The target is an HTH domain-containing protein from Eggerthellaceae.

Target sequence: MSSAQKRILGYISAETTLSDGVRCSKKELAKQAGCSVQTVDRAIFRLRKLGLVEVEECHAESGAQTANLYRAKR

Starting antibody Fv, numbered sequentially along each chain: VH: QVQLQESGPGLVKPSQTLSLTCSFSGFSLSTPQYSVGWIRQPSGKGLEWLAHINSNSKTFYNPSLKSRLTISKDTSKNQVSLKITSVTAADTAVYFCARINLYRFNFDSWGQGTLVTVSS VL: DIQMTQSTSSLSASVGDRVTITCRASQSVIFWLNWYQQKPGKAVKLLIYWADVLHSGVPSRFSGSGSGTDYTLTISSLQQEDFATYFCQQFDGESATFGQGTKLEIK

Here is the predicted structure of the unmutated complex.
């Protein structure tokens, strides 16, 4: 796994242990991992495929996408 | 700069409660990144993780010992304590406390350890 | 309930040798695998975390590798101060399990 993937999974895993997950935008994840939003997208896709992260996508009532809820799987 | 130091009774009689205190400096349990945990090592044997406690006071215990362990913290004093009830000779060990980095999943700073002997 | 096995309990080596210490997990630990160094009378030191990342201040002669269930710690040119006991550890943020340790002794 790449350094960015390890940092993203580490953050989500810690927040899952502390708070049953983390609600944040991809931009906020990119800041935490020190990488681009595009790198976050690829990392999250890969981590979901590996069964390591769950994502609950959230949309405003207007239909605009808002922050997602992320959880690490054990 | 990060330092942890264990203190304990040295000698405990069987069936009594063993109480340990970890005093630390250079970090605090006021942020989610750090936890403090306890590890023990019987003479000539390996390391056994016992428990840790995070900034939200959530606790984690080794399942094989859970019924006898209580971990607690005093964030303002930078202290974490461990109690082990109903001790036997099998609890004779060096006891370490360590800082746990929850974002990197490692134990990145350890105390020097304190010997506790359970003897009649 | 993950078990960590270090099949070699002790190794003898000389200064300058390349040394490899192995660790096997009973099931995959992804990359939540750490290495520690223990010397008598001194605090235990973190060497490697995330299987292959060198902890700050650790000499570059130490390296980690492996994935899934099989992991190694390598010392590329053994120094006098490297004679110690080495432990692998898995830690998932909740519970931790250590290997039994490998003692590295002077030949």

Every structure and outcome here is a computer prediction, untested by experiment.

## Design 1: VH 102 and VL 31

VH Leu102 grazes target Gly10 and Ala14, while VL Phe31 lies against target Met1, Lys6 and Leu9. What happens on swapping Leu102 to Glu and Phe31 to Arg?

Computed binding goes down sharply, and the antibody can no longer be placed reliably. Charges probably suit these largely nonpolar contacts poorly, though either swap could be responsible.

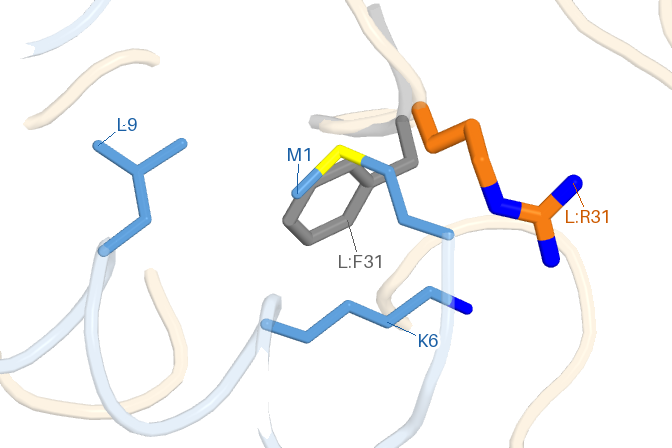
VL Phe31 (gray) to Arg (orange), overlaid on the earlier pose beside target Met1, Lys6 and Leu9 (blue). Here and below, any dashes link polar atoms that lie close in one sampled model; the text counts only contacts that most of the models share.

## Design 2: VH 103 and VL 30

VH Tyr103 rests on target Tyr11 and Ala14 and hydrogen-bonds to Glu15; VL Ile30 just reaches target Leu52. How do Tyr103 to Thr and Ile30 to Tyr fare?

The pair is predicted to diminish binding greatly, leaving no dependable pose, so the start remains the running best. Threonine is probably too short to replace the tyrosine, although the VL swap may contribute.

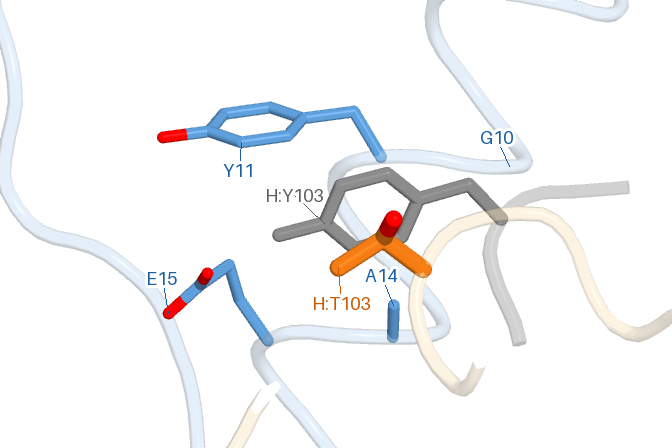
VH Tyr103 to Thr, near target Tyr11, Ala14 and Glu15.

## Design 3: VH 32

VH Pro32, in CDR-H1, brushes target Leu18. What does Pro32 to Arg do?

Computed binding goes up markedly, making this the running best. The arginine forms a salt bridge with target Glu15, lies along Leu18 and hydrogen-bonds to Ser19, while VH Leu102 also settles against target Leu18. A long hydrocarbon stem with a positive tip seems well matched to a greasy patch beside an acid.

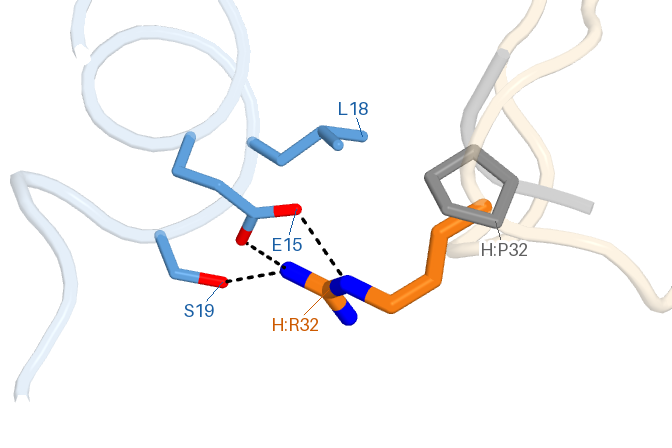
VH Pro32 to Arg, with target Glu15, Leu18 and Ser19.

## Design 4: VL 52 and 92

VL Asp52 makes a salt bridge with target Lys6, and VL Asp92 holds target Arg74 by a salt bridge and a backbone hydrogen bond. What follows from Asp52 to Tyr and Asp92 to Ser?

Computed binding goes down. Tyr52 only skims target Lys6, Ser92 only skims target Thr17, and VL Trp50 loses its backbone hydrogen bond to Lys6. Losing one or both charge pairs is the likely cost.

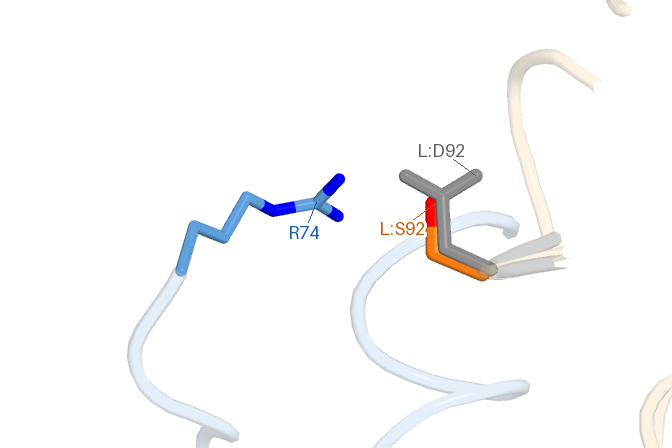
VL Asp92 to Ser, beside target Arg74.

## Design 5: VH 103

VH Tyr103, in CDR-H3, still contacts target Tyr11, Ala14 and Glu15. What if the only swap is Tyr103 to Leu?

This is predicted to diminish binding severely. Leucine makes only glancing contact with target Gly10 and Ala14, and nearby VH contacts loosen, despite some gains in VL. Hydrophobicity alone apparently cannot replace the ring's reach and its hydroxyl.

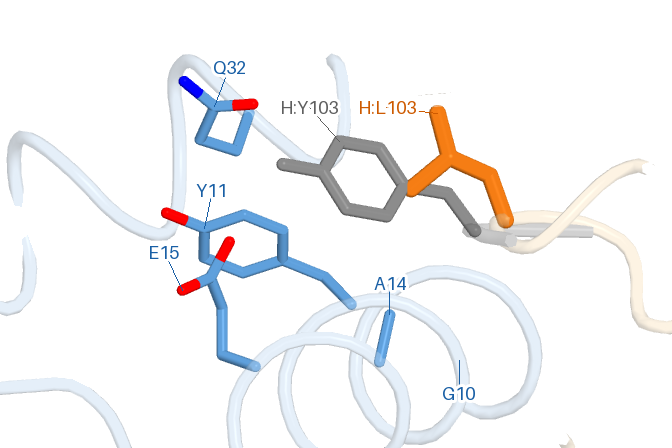
VH Tyr103 to Leu, among target Gly10, Tyr11, Ala14 and Glu15.

## Design 6: VH 54 and 105

VH Asn54 touches target Leu18, and VH Phe105 covers target Gly10, Ser13 and Ala14. Where do Asn54 to His and Phe105 to Tyr lead?

Computed binding holds about steady, and design 3 stays the running best. His54 keeps the Leu18 contact, and Tyr105 adds hydrogen bonds to the target backbone at Ser13 and Ala14. VH Arg32 and Asn56 lose contacts with target Leu18, perhaps offsetting this.

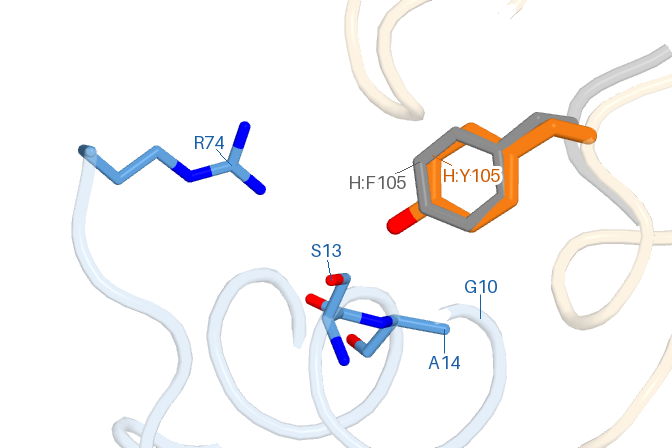
VH Phe105 to Tyr, with target Gly10, Ser13 and Ala14.

## Design 7: VH 103 and VL 94

VH Tyr103 bonds to target Glu15 and leans on Tyr11 and Ala14, while VL Glu94 grazes target Thr17 and Arg74. What comes of Tyr103 to Phe with Glu94 to Gly?

Together they are predicted to diminish binding. Phe103 meets target Ala14 and Leu18 but gives up Tyr11 and Glu15, and Gly94 has no lasting contact. The missing hydroxyl is a plausible cause, though glycine may also loosen its loop.

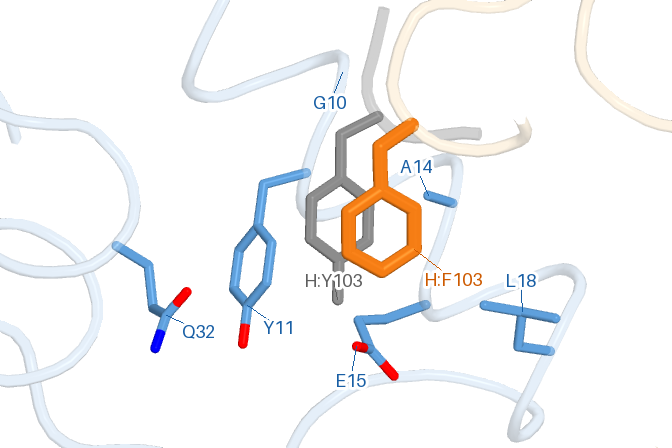
VH Tyr103 to Phe, near target Tyr11, Ala14, Glu15 and Leu18.

## Design 8: VH 54 and VL 31

VH Asn54 sits against target Leu18, and VL Phe31 against target Met1, Lys6 and Leu9. How does the design respond to Asn54 to Leu and Phe31 to Met?

Computed binding goes up, and both swaps join Arg32 in the running best. Leu54 spans target Thr17 and Leu18, Met31 keeps the phenylalanine's partners, and VH Leu102, VL Ile30 and VL Trp32 gain contacts. A closer nonpolar fit is likely, but neither swap can be credited alone.

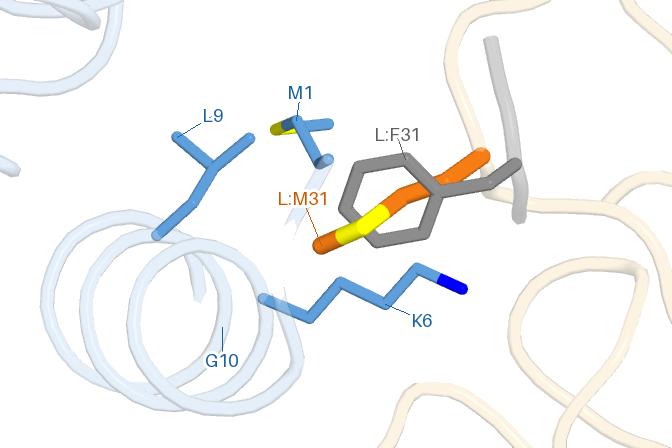
VL Phe31 to Met, beside target Met1, Lys6 and Leu9.

## Design 9: VH 32 and 102

VH Arg32 engages target Glu15, Leu18 and Ser19, and VH Leu102 now presses on target Ala14 and Leu18. What is the effect of Arg32 to Pro and Leu102 to His?

The swaps are predicted to diminish binding. Pro32 retains only Leu18, and His102 scarcely reaches Ala14. Given design 3, losing the arginine's polar bonds probably matters; the histidine's share is unclear.

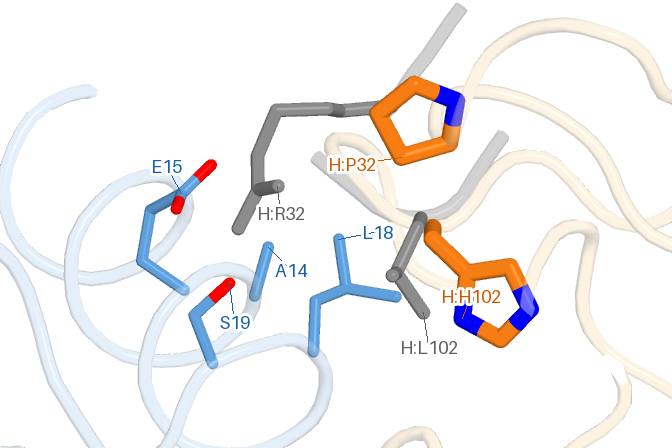
VH Arg32 to Pro and Leu102 to His, with target Ala14, Glu15, Leu18 and Ser19.

## Design 10: VL 30

VL Ile30, in CDR-L1, now rests on target Leu52. What does Ile30 to Glu bring?

Computed binding is essentially unchanged. Glutamate finds no stable partner, suggesting that the Leu52 contact contributes little.

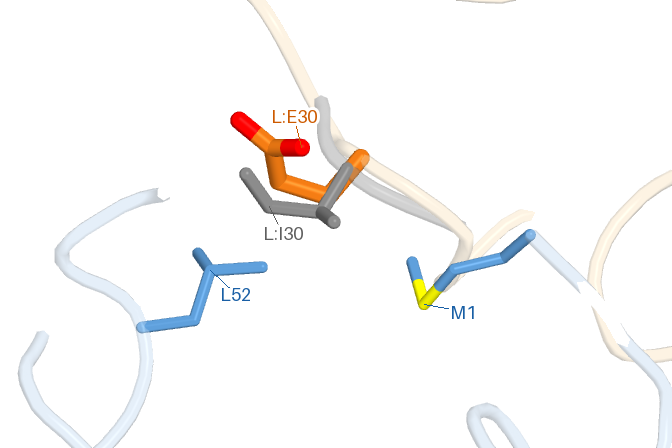
VL Ile30 to Glu, near target Met1 and Leu52.

## Design 11: VL 30 again

The running best still has VL Ile30 against target Leu52. What about the opposite charge, Ile30 to Arg?

Again computed binding hardly moves, and isoleucine stays. Arginine touches target Leu52 and hydrogen-bonds to the Lys73 backbone, but this position seems indifferent to charge.

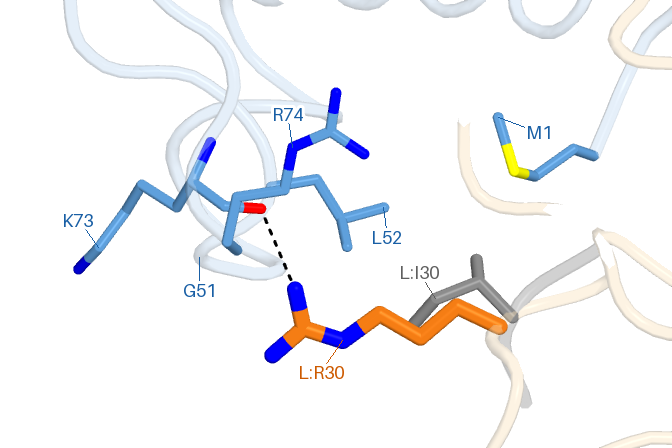
VL Ile30 to Arg, with target Leu52 and Lys73.

## Design 12: VL 31 and 93

VL Met31 contacts target Met1, Lys6 and Leu9, while VL Gly93 brushes target Thr17. How do Met31 to Gly and Gly93 to His play out?

Computed binding stays about level, and neither is kept. Gly31 loses those contacts, while His93 lies across target Ser13, Ala14 and Thr17, hydrogen-bonding to the last. That gain may balance the losses here and at VH Leu54 and Leu102.

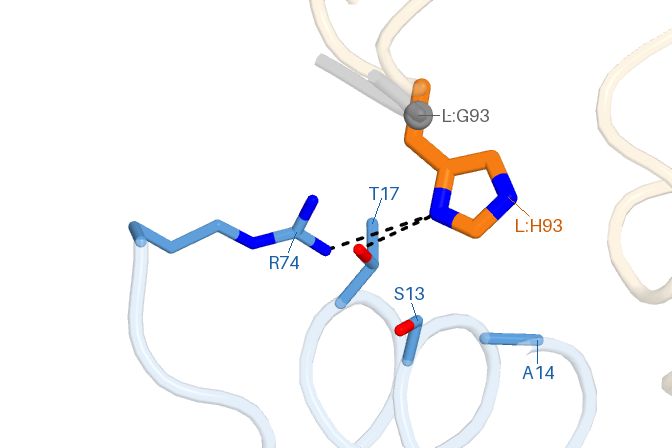
VL Gly93 to His, beside target Ser13, Ala14 and Thr17.

## Design 13: VH 105 and VL 52

VH Phe105 lies over target Gly10, Ser13 and Ala14, and VL Asp52 pairs with target Lys6. What results from Phe105 to Tyr and Asp52 to Glu?

Computed binding goes down. Yet Glu52 keeps the salt bridge, and Tyr105, though off Gly10, bonds to the backbone of Ser13 and Ala14. The contacts do not clearly explain the drop.

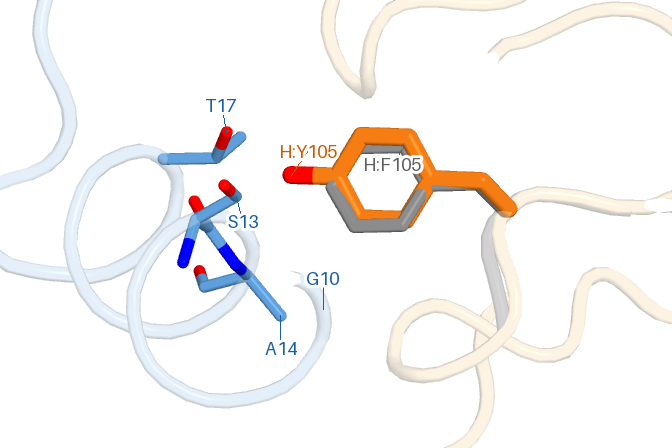
VH Phe105 to Tyr, among target Gly10, Ser13, Ala14 and Thr17.

## Design 14: VH 54 and 102

VH Leu54 touches target Thr17 and Leu18, and VH Leu102 touches target Ala14 and Leu18. What happens with Leu54 to Ile and Leu102 to Thr?

Little change in binding is predicted, so design 8 remains the running best. Each new residue keeps only Leu18, which may be the contact that matters more.

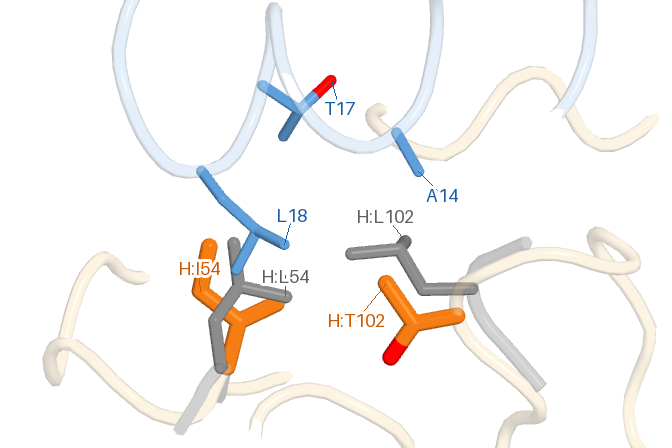
VH Leu54 to Ile and Leu102 to Thr, around target Ala14, Thr17 and Leu18.

## Design 15: VH 105 and VL 92

VH Phe105 covers target Gly10, Ser13 and Ala14; VL Asp92, in this running best, only grazes target Thr17. How do Phe105 to Ala and Asp92 to Tyr fare?

They are predicted to boost binding, giving a new running best. Ala105 has no persistent contact, while Tyr92 lies against target Arg74. Aromatic rings pair well with arginine, and the phenylalanine may have been dispensable, but the two effects cannot be separated.

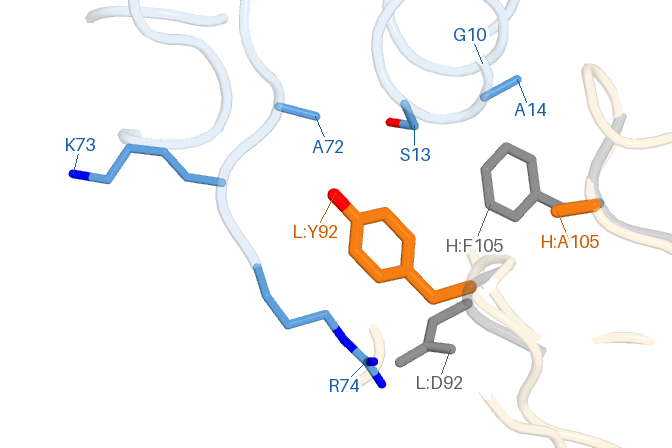
VL Asp92 to Tyr and VH Phe105 to Ala, with target Gly10, Ser13, Ala14 and Arg74.

## Design 16: VL 50

VL Trp50, in CDR-L2, leans on target Lys6 and Arg7 and makes a backbone hydrogen bond to Lys6. What does Trp50 to Tyr do?

Computed binding is much the same, and tryptophan stays. Tyrosine loses Arg7 but preserves the Lys6 interactions, which appear sufficient.

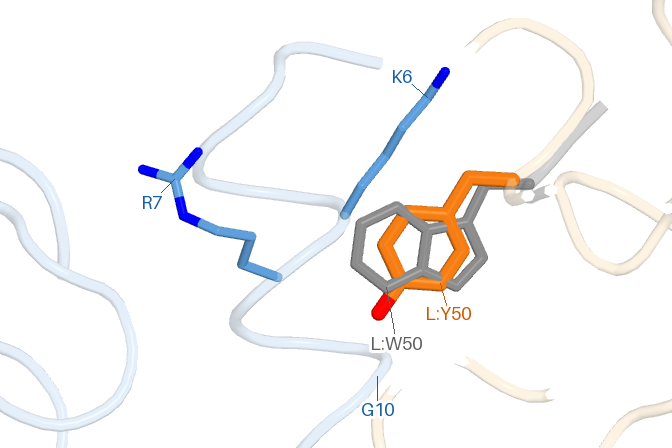
VL Trp50 to Tyr, beside target Lys6 and Arg7.

## The overall best and what the target favors

Design 15 is the overall best, with predicted binding far above the start. It carries VH Pro32 to Arg, Asn54 to Leu and Phe105 to Ala, plus VL Phe31 to Met and Asp92 to Tyr.

Final sequence: VH: QVQLQESGPGLVKPSQTLSLTCSFSGFSLSTRQYSVGWIRQPSGKGLEWLAHILSNSKTFYNPSLKSRLTISKDTSKNQVSLKITSVTAADTAVYFCARINLYRANFDSWGQGTLVTVSS VL: DIQMTQSTSSLSASVGDRVTITCRASQSVIMWLNWYQQKPGKAVKLLIYWADVLHSGVPSRFSGSGSGTDYTLTISSLQQEDFATYFCQQFYGESATFGQGTKLEIK

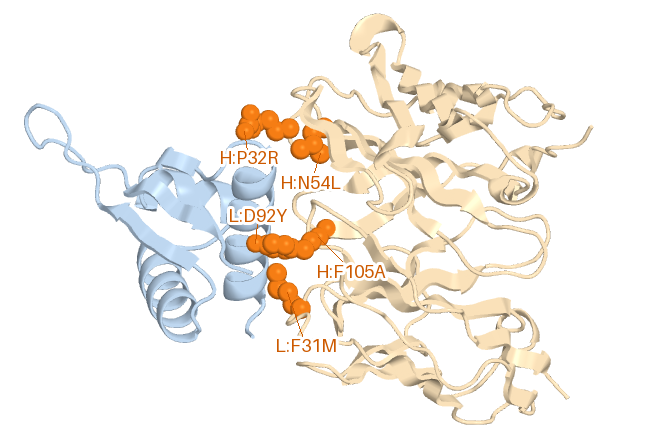
The final complex, with the target pale blue, the binder pale orange and side chains that differ from the start as orange spheres.

The predictions favor a firm hold around target Glu15 and Leu18. The clearest preferences are arginine at VH 32 and tyrosine at VH 103, each combining nonpolar contact with a bond to Glu15. Medium-sized, uncharged side chains at VH 54 and 102 suit Leu18, while VH Asn56, Lys58 and Phe60 add contacts along target Thr17 and Leu18.

In VL, the predictions favor an aromatic residue at 50 and, on the evidence of paired swaps, aspartate at 52 facing target Lys6, methionine at 31 and tyrosine at 92 against target Arg74. VL 30 accepts either charge, and VH 105 can be small, at least alongside VL Tyr92.

They argue against shortening VH Tyr103 or removing its hydroxyl, and against charging VH 102 and VL 31 together. Extra hydrogen bonds, as at VH 105 or VL 30, do not by themselves promise better computed binding.